The target was a blue (type 1) copper domain-containing protein.

Target sequence: MKTFPCMAALVLAASAAAGAFPAWAHGTDAHAAPDASRPTLSPEQKDWGLAGDGQHARRTITLTMTDDMRFTPDHFQVKRGETVRLRVVNQGQVMHEAVLGTRDSLDAHAQMMLKYPGMEHAEPYMAHVAPGQTEELVWNFNRAGSFDFACLIAGHYQAGMQGRFTVTE

Starting binder sequence: QDSDETRAIIEILRRLLDIAIEAAEKDPNPGVIALLRVLVIALDLVEQADRRARRRRARRRFRRRRHQ

This is the structural model for those sequences.
């Protein structure tokens, strides 16, 4: 079992993240049903897509992560509407992750990681991968455009551990 | 003791890492980025090794308690 400085918190966060998903206290937007609803519910549709169904994934793309803070490949292309299985392989000796997003969303998240390195966070657009391991995420790329992915572990992101993906019409 | 010295070293490396991160965010030239990569890996590996050593000591103490 490998533990890392800020990544040890992330590893512990990953194991506890199933129980630590954001659940906001309700009580601001009362209405008949969901209020319930409370904004504990993150929008499922993101600017860069939404969680995909593995039964619909027709394509697998492999992203390899190394301790020189690189993804290989550092760019991939998909068509709008594709559901893709991303296999994320950590060939290093330290923890890495792959987080899909936009430059803005990744920059904001990276700043939170610097401020709260023990923060637990798990989302369908993230894969946290222990040394020597492989994880998967399944994503429906239903928004065309140019987007980004990165490792947001403190220091890794700032050292340039990032890539881009393009969703073509 | 050795564990205190190791943790002091880790704290120093953490502070250097914070400085290097800040520098890279202000001026991400190739030299600063290369330094940041070396520093973050060094810190990650030292902390990983320290945690492994602490776990080994804890397991030995646990085994001794069960035999008493």
């Amino acid at each position: 079992m490998k533990t890392f400085p800020c990544m040890a918190a992330l590893v512990l966060a990953a194991s506890a993240a199933a129980g630590a998903f954001p659940a906001w206290a309700h009580g601001t937007d009362a209405h008949a049903a969901p209020d319930a609803s409370r904004p504990t519910l993150s929008p499922e549709q993101k600017d860069w897509g939404l969680a995909g169904d593995g039964q619909h994934a027709r394509r697998t793309i492999t992203l390899t992560m190394t301790d020189d803070m690189r993804f290989t490949p550092d760019h991939f292309q998909v068509k709008r509407g594709e559901t893709v299985r991303l296999r994320v392989v950590n060939q290093g000796q330290v923890m890495h992750e792959a987080v899909l997003g936009t430059r803005d969303s990744l920059d904001a998240h990276a700043q939170m990681m610097l401020k709260y390195p023990g923060m637990e966070h798990a989302e369908p657009y993230m894969a946290h991968v222990a040394p020597g391991q492989t994880e998967e995420l399944v994503w429906n790329f239903n928004r065309a455009g140019s987007f980004d992915f990165a490792c947001l572990i403190a220091g890794h992101y700032q050292a340039g551990m990032q890539g881009r993906f393009t969703v073509t019409e | 003791q050795d564990s205190d010295e190791t943790r002091a070293i880790i704290e120093i490396l953490r502070r250097l890492l914070d400085i290097a991160i800040e520098a890279a965010e202000k001026d991400p030239n190739p030299g600063v980025i290369a330094l940041l990569r070396v520093l973050v890996i060094a810190l990650d590996l030292v902390e990983q090794a320290d945690r492994r050593a602490r776990r080994r000591r804890a397991r030995r103490r646990f085994r001794r308690r069960r035999h008493q």

All structures and effects on binding described here were predicted by computation, not measured.

The variant with binder isoleucine 33 to tyrosine and valine 40 to threonine was a weaker predicted binder than the starting design, and was dropped. Both positions lay on the second helix. Ile33 had rested against target Ala159, whereas the bulkier tyrosine only grazed Gln158 and Ala159. Thr40 kept valine's contacts with target Met69, Gly155 and His156. The binder shifted, and its Glu25 lost a hydrogen bond to target Gln111.

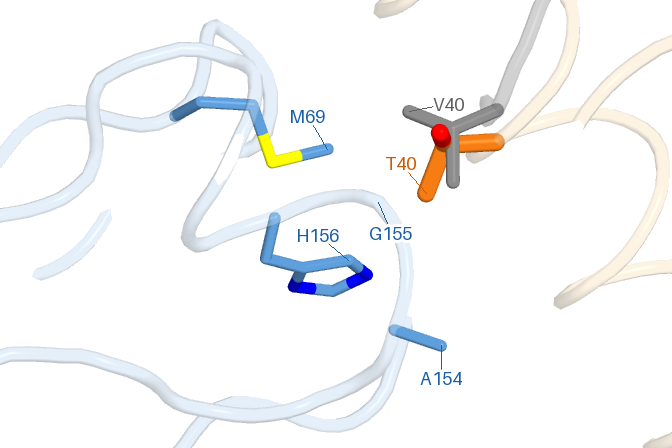
Valine 40 to threonine beside target Met69, Gly155 and His156, with the old side chain gray, the new one orange and target residues blue. Each close-up shows one of several predicted models, with close polar atoms joined by dashes; the text goes by what most predictions agree on, which may be fewer bonds.

Isoleucine 41 to leucine, also on the second helix, appeared to raise predicted affinity, and this variant became the working design. Leu41 still met target Asp67 and Val94 but no longer Met69. The contacts alone did not explain the gain, though leucine's different branching may have let the helix settle better.

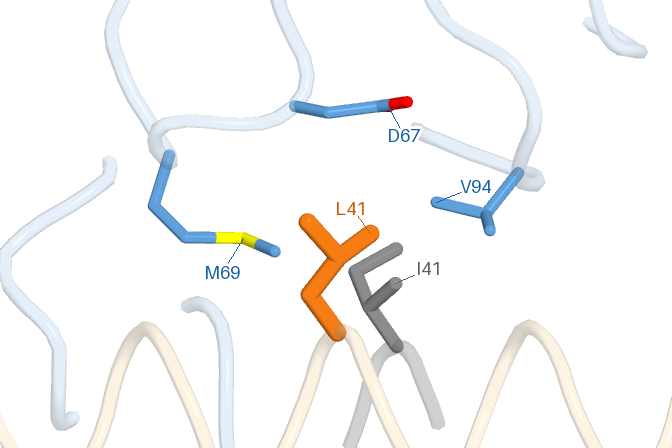
Isoleucine 41 to leucine near target Asp67, Met69 and Val94.

With leucine 17 to valine and arginine 37 to valine, the modelled complex strengthened, and both replacements were kept. Position 17, on the first helix, had no lasting target contact either way. Arg37 had hydrogen-bonded to the backbone of target Asp68 and Ala159, but sat near the like charge of target Arg70. Val37 lay against Asp68 and Met69 instead. A compact, uncharged side chain may have suited this spot, although neither replacement was tested alone.

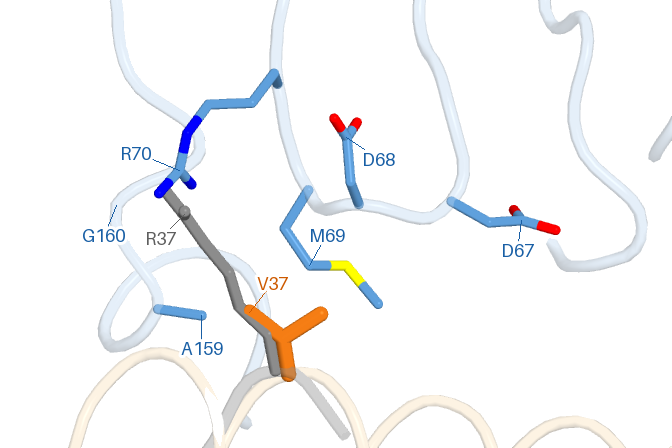
Arginine 37 to valine among target Asp68, Met69, Arg70 and Ala159.

Alanine 24 to tyrosine with isoleucine 33 to arginine was a predicted gain for binding, and both joined the working design. Tyr24 reached from the first helix to target Ala159, where alanine had made no steady contact. Arg33 exchanged isoleucine's nonpolar contact for hydrogen bonds to the backbone of target Asp68, Met69 and Ala159, despite lying near Arg70. Binder Gln48 also gained a bond to the backbone of target Met95. Either replacement, or both, could have been responsible.

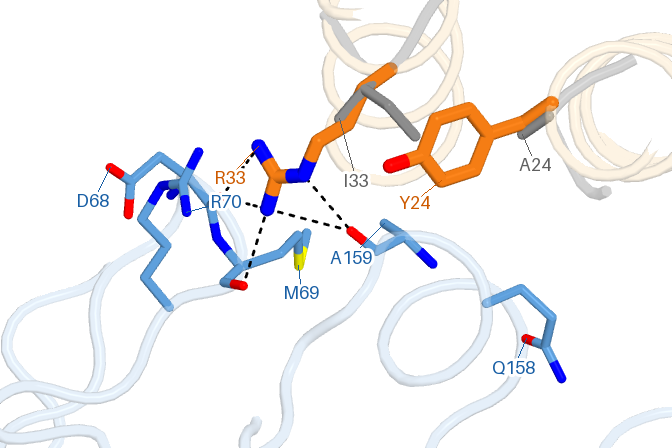
Isoleucine 33 to arginine and alanine 24 to tyrosine near target Asp68, Met69, Arg70 and Ala159, with the old binder overlaid on the new pose.

The variant with aspartate 44 to serine and glutamate 47 to leucine was predicted to bind about as well as the working design, and was not kept. Ser44 preserved aspartate's contact with target Val94 and hydrogen bond to His156, suggesting that no charge was needed there. Leu47 reached target Pro117, and binder Arg51 formed a salt bridge with target Glu120. These gains may have been offset as binder Tyr24 and Gln48 lost their links to target Ala159 and Gln93, respectively.

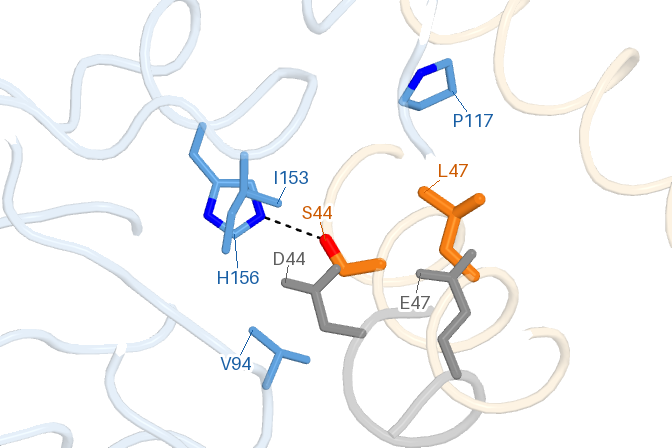
Aspartate 44 to serine and glutamate 47 to leucine near target Val94, Pro117 and His156.

Valine 40 to threonine with alanine 49 to glutamate seemed to leave predicted affinity where it was, so the working design stood. Threonine, close to valine in shape, retained the contacts with target Met69 and Gly155. Position 49 did not engage the target before or after.

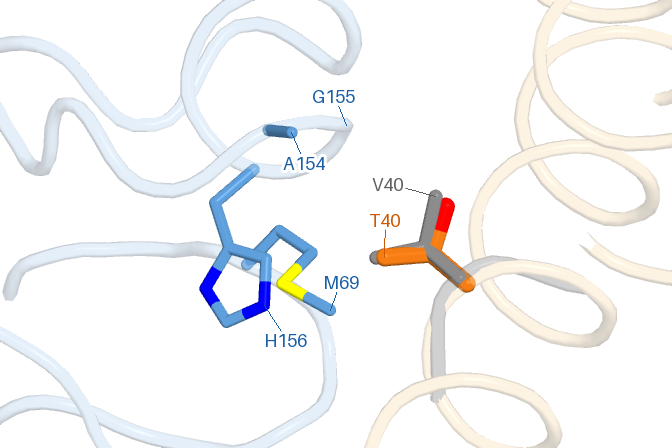
Valine 40 to threonine near target Met69 and Gly155, with the old binder overlaid on the new pose.

With valine 40 to threonine alone, the modelled complex held about as before, and the replacement was not adopted. Thr40 again lay against target Met69 and Gly155, while binder Leu36 picked up target Gln158. This tolerance pointed to Tyr33 as the likelier cause of the first variant's loss, though the surrounding sequence had since changed.

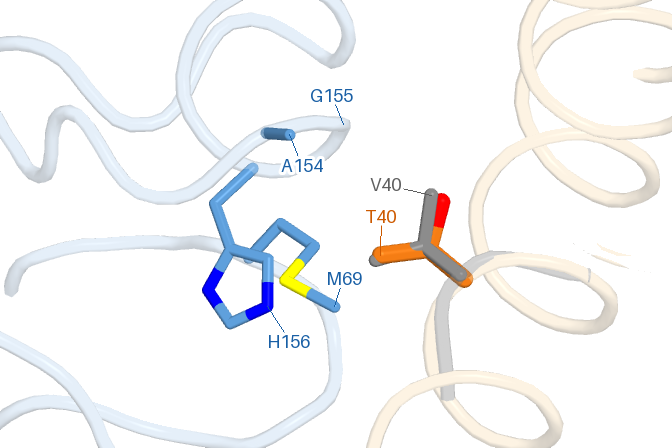
Valine 40 to threonine beside target Met69, Ala154 and Gly155, with the old binder superimposed on the new pose.

Valine 40 to threonine with glutamate 47 to leucine made little difference to predicted binding and was set aside. Thr40 kept the same partners. Leu47 found no steady partner this time, so its earlier contact with target Pro117 probably depended on that variant's pose.

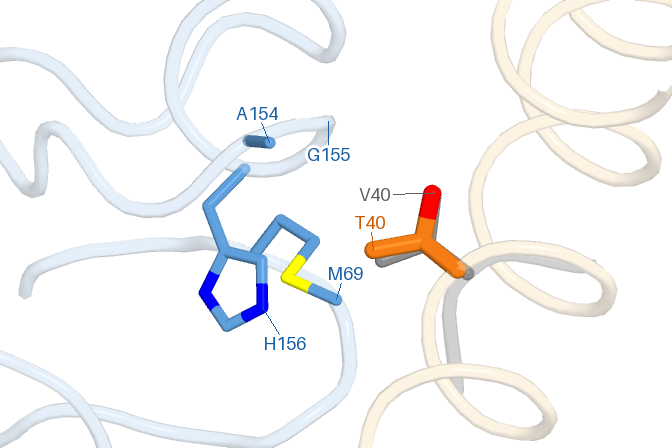
Valine 40 to threonine with target Met69, Gly155 and His156.

The variant with leucine 39 to methionine and leucine 45 to phenylalanine roughly matched the working design in predicted binding, and was not kept. Position 39 stayed out of the interface. Phe45 added target Gln93 to leucine's contact with Val94, but the larger nonpolar surface brought no evident benefit.

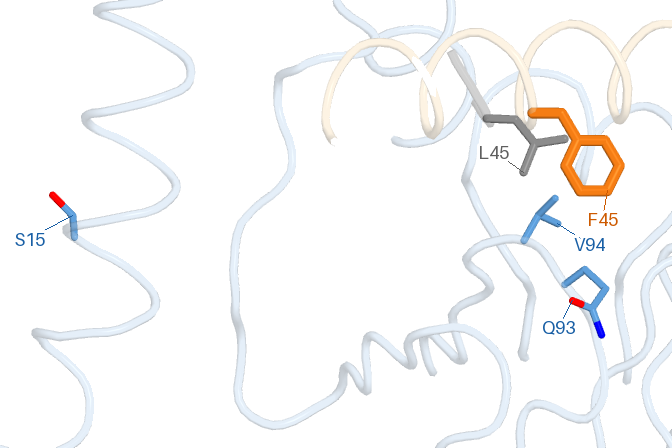
Leucine 45 to phenylalanine near target Gln93 and Val94.

Valine 37 to tyrosine appeared to lower predicted affinity sharply and was discarded. Valine had fitted against target Asp68 and Met69, but the variant could not be placed reliably on the target. A site that had accepted both valine and flexible arginine may have lacked room for a rigid ring.

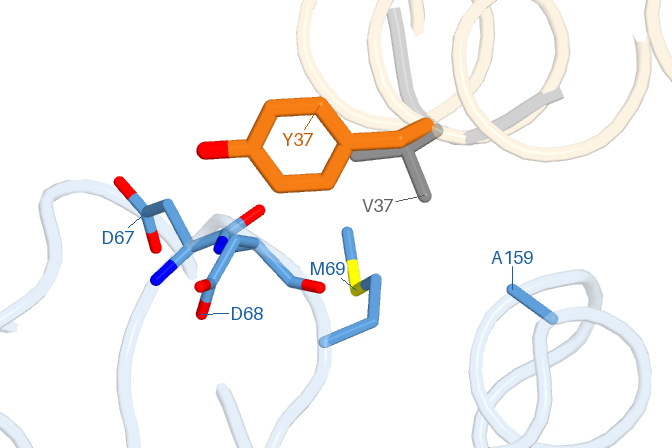
Valine 37 to tyrosine, laid onto the earlier design's pose, near target Asp67, Asp68, Met69 and Ala159.

After valine 38 to methionine and arginine 55 to phenylalanine, the modelled complex was about as strong as before, and the working design remained. Neither second-helix position held a target contact before or after, so the new nonpolar groups apparently had nothing to bury against.

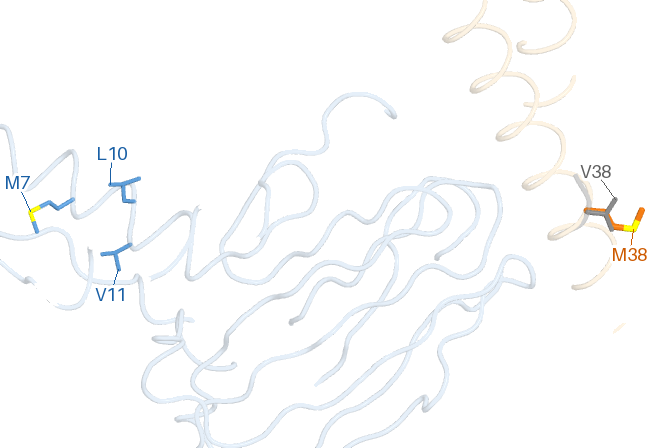
Valine 38 to methionine with target Met7, Leu10 and Val11.

Arginine 33 to alanine with glutamine 48 to leucine was a large predicted loss for binding, and both were dropped. Arg33 had bonded to the backbone of target Asp68, Met69 and Ala159. Gln48, further along the helix, had bonded to that of Gln93 and Met95 and touched Val94. Neither new side chain could form such bonds, a plausible cause, though the variant's placement was too uncertain to read contacts from.

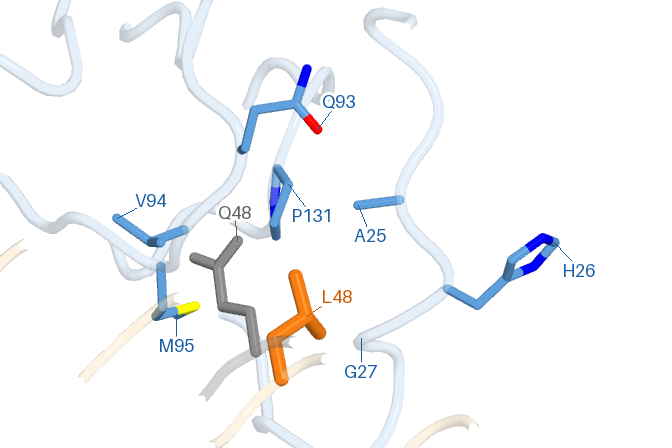
Glutamine 48 to leucine near target Gln93, Val94 and Met95.

The glutamine 48 to aspartate variant was a roughly equivalent predicted binder and was not adopted. The shorter side chain lost glutamine's hold on target Gln93, Val94 and Met95 at no apparent cost. That made removal of Arg33 the likelier cause of the preceding loss, although harm from Leu48 itself was not excluded.

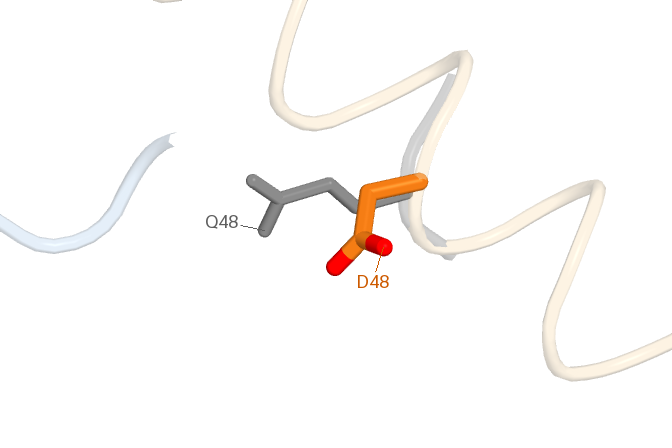
Glutamine 48 to aspartate, with the old binder overlaid on the new pose and no target residue near enough to draw.

Isoleucine 21 to leucine with tyrosine 24 to glutamine, both on the first helix, seemed to lower predicted affinity, and neither was kept. Leu21 still met target Gln158, but Gln24 only brushed that residue and gave up tyrosine's contact with Ala159. In the shifted pose, binder Arg33 lost its bonds to the backbone of target Asp68 and Met69. The ring may have helped hold Arg33 in register, though the two replacements were not separated.

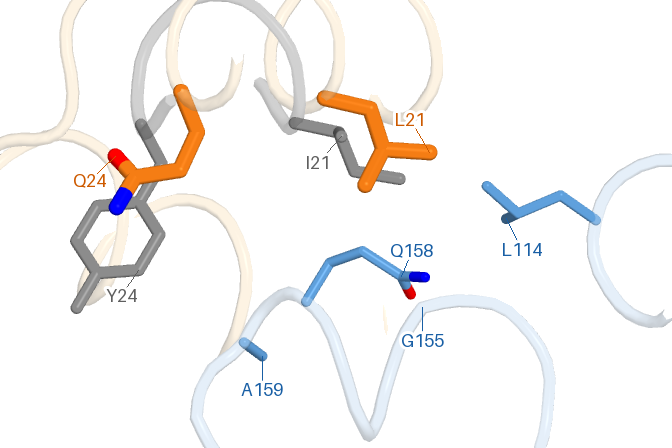
Isoleucine 21 to leucine and tyrosine 24 to glutamine near target Leu114, Gln158 and Ala159.

With leucine 45 to phenylalanine and glutamine 48 to serine, the modelled complex kept about the same strength, and the working design stood. Both positions lost their contacts with the target's Gln93 to Met95 stretch, suggesting that this end of the interface contributed little.

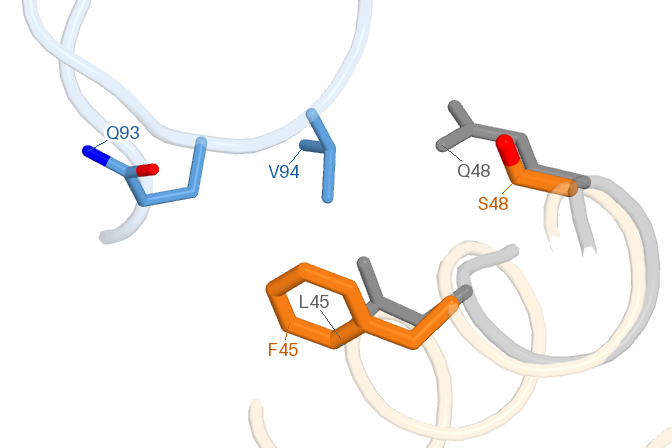
Leucine 45 to phenylalanine and glutamine 48 to serine near target Gln93 and Val94, with the old binder overlaid on the new pose.

Glutamine 48 to aspartate with alanine 53 to histidine was essentially neutral for predicted binding and was not kept. Asp48 again lacked glutamine's backbone bonds, and position 53 had no steady target partner as either residue.

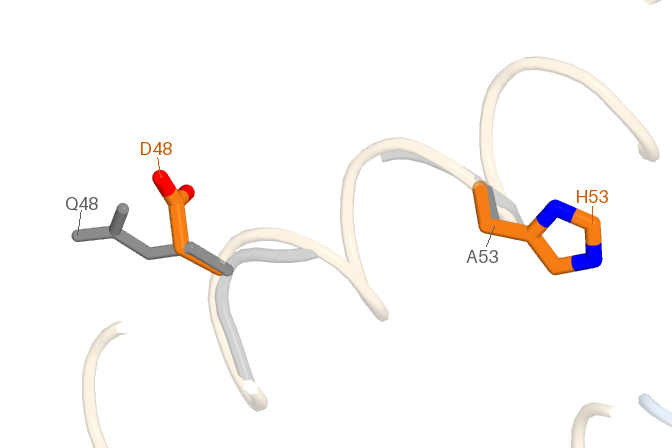
Glutamine 48 to aspartate and alanine 53 to histidine, with the old binder overlaid on the new pose and no target residue within drawing range.

The arginine 52 to glutamine variant was predicted to bind much like the working design, which stayed in place. Neither side chain held on to the target, so the lost charge apparently mattered little.

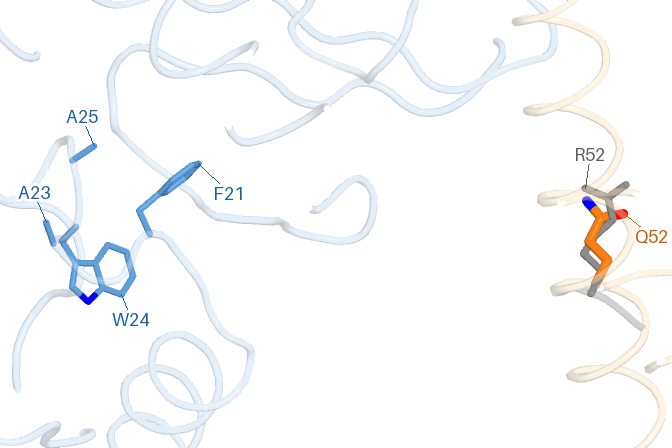
Arginine 52 to glutamine with target Phe21, Ala23 and Trp24.

The best design overall carried Val17, Tyr24, Arg33, Val37 and Leu41. It was predicted to bind far better than the start, with a confidently modelled interface.

Final binder sequence: QDSDETRAIIEILRRLVDIAIEAYEKDPNPGVRALLVVLVLALDLVEQADRRARRRRARRRFRRRRHQ

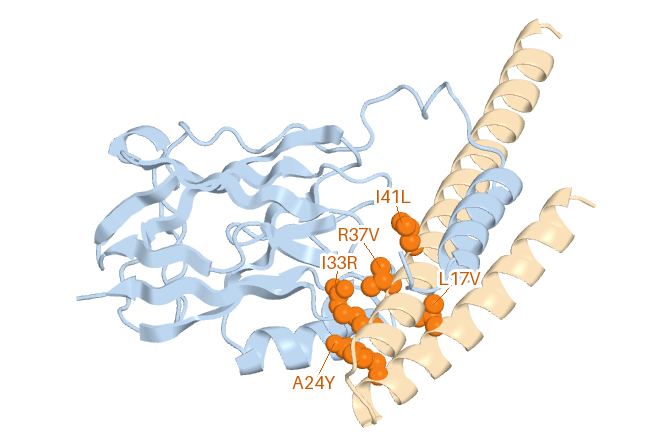
The final complex, with the target pale blue, the binder pale orange and side chains that differ from the start as orange spheres.

The predictions favored a binder whose second helix lay across the target's Asp67 to Met69 loop edge, Val94, and the Gly155 to Ala159 stretch. They favored a long hydrogen-bond donor at binder position 33 to reach the target backbone, compact valine at 37 against Asp68 and Met69, and leucine at 41 against Asp67 and Val94. On the first helix, they favored Ile21 and Tyr24 against target Gln158 and Ala159. Among these, only the benefit of Leu41 was shown in isolation.

Binder position 40 accepted valine or threonine, and position 44 accepted aspartate or serine as a partner for target His156. Positions 45 and 48 were forgiving, and replacements outside the interface brought no clear gain of their own. The predictions argued most clearly against tyrosine at 37. With less certainty, since these came in pairs, they also argued against tyrosine or alanine at 33 and against giving up the ring at 24.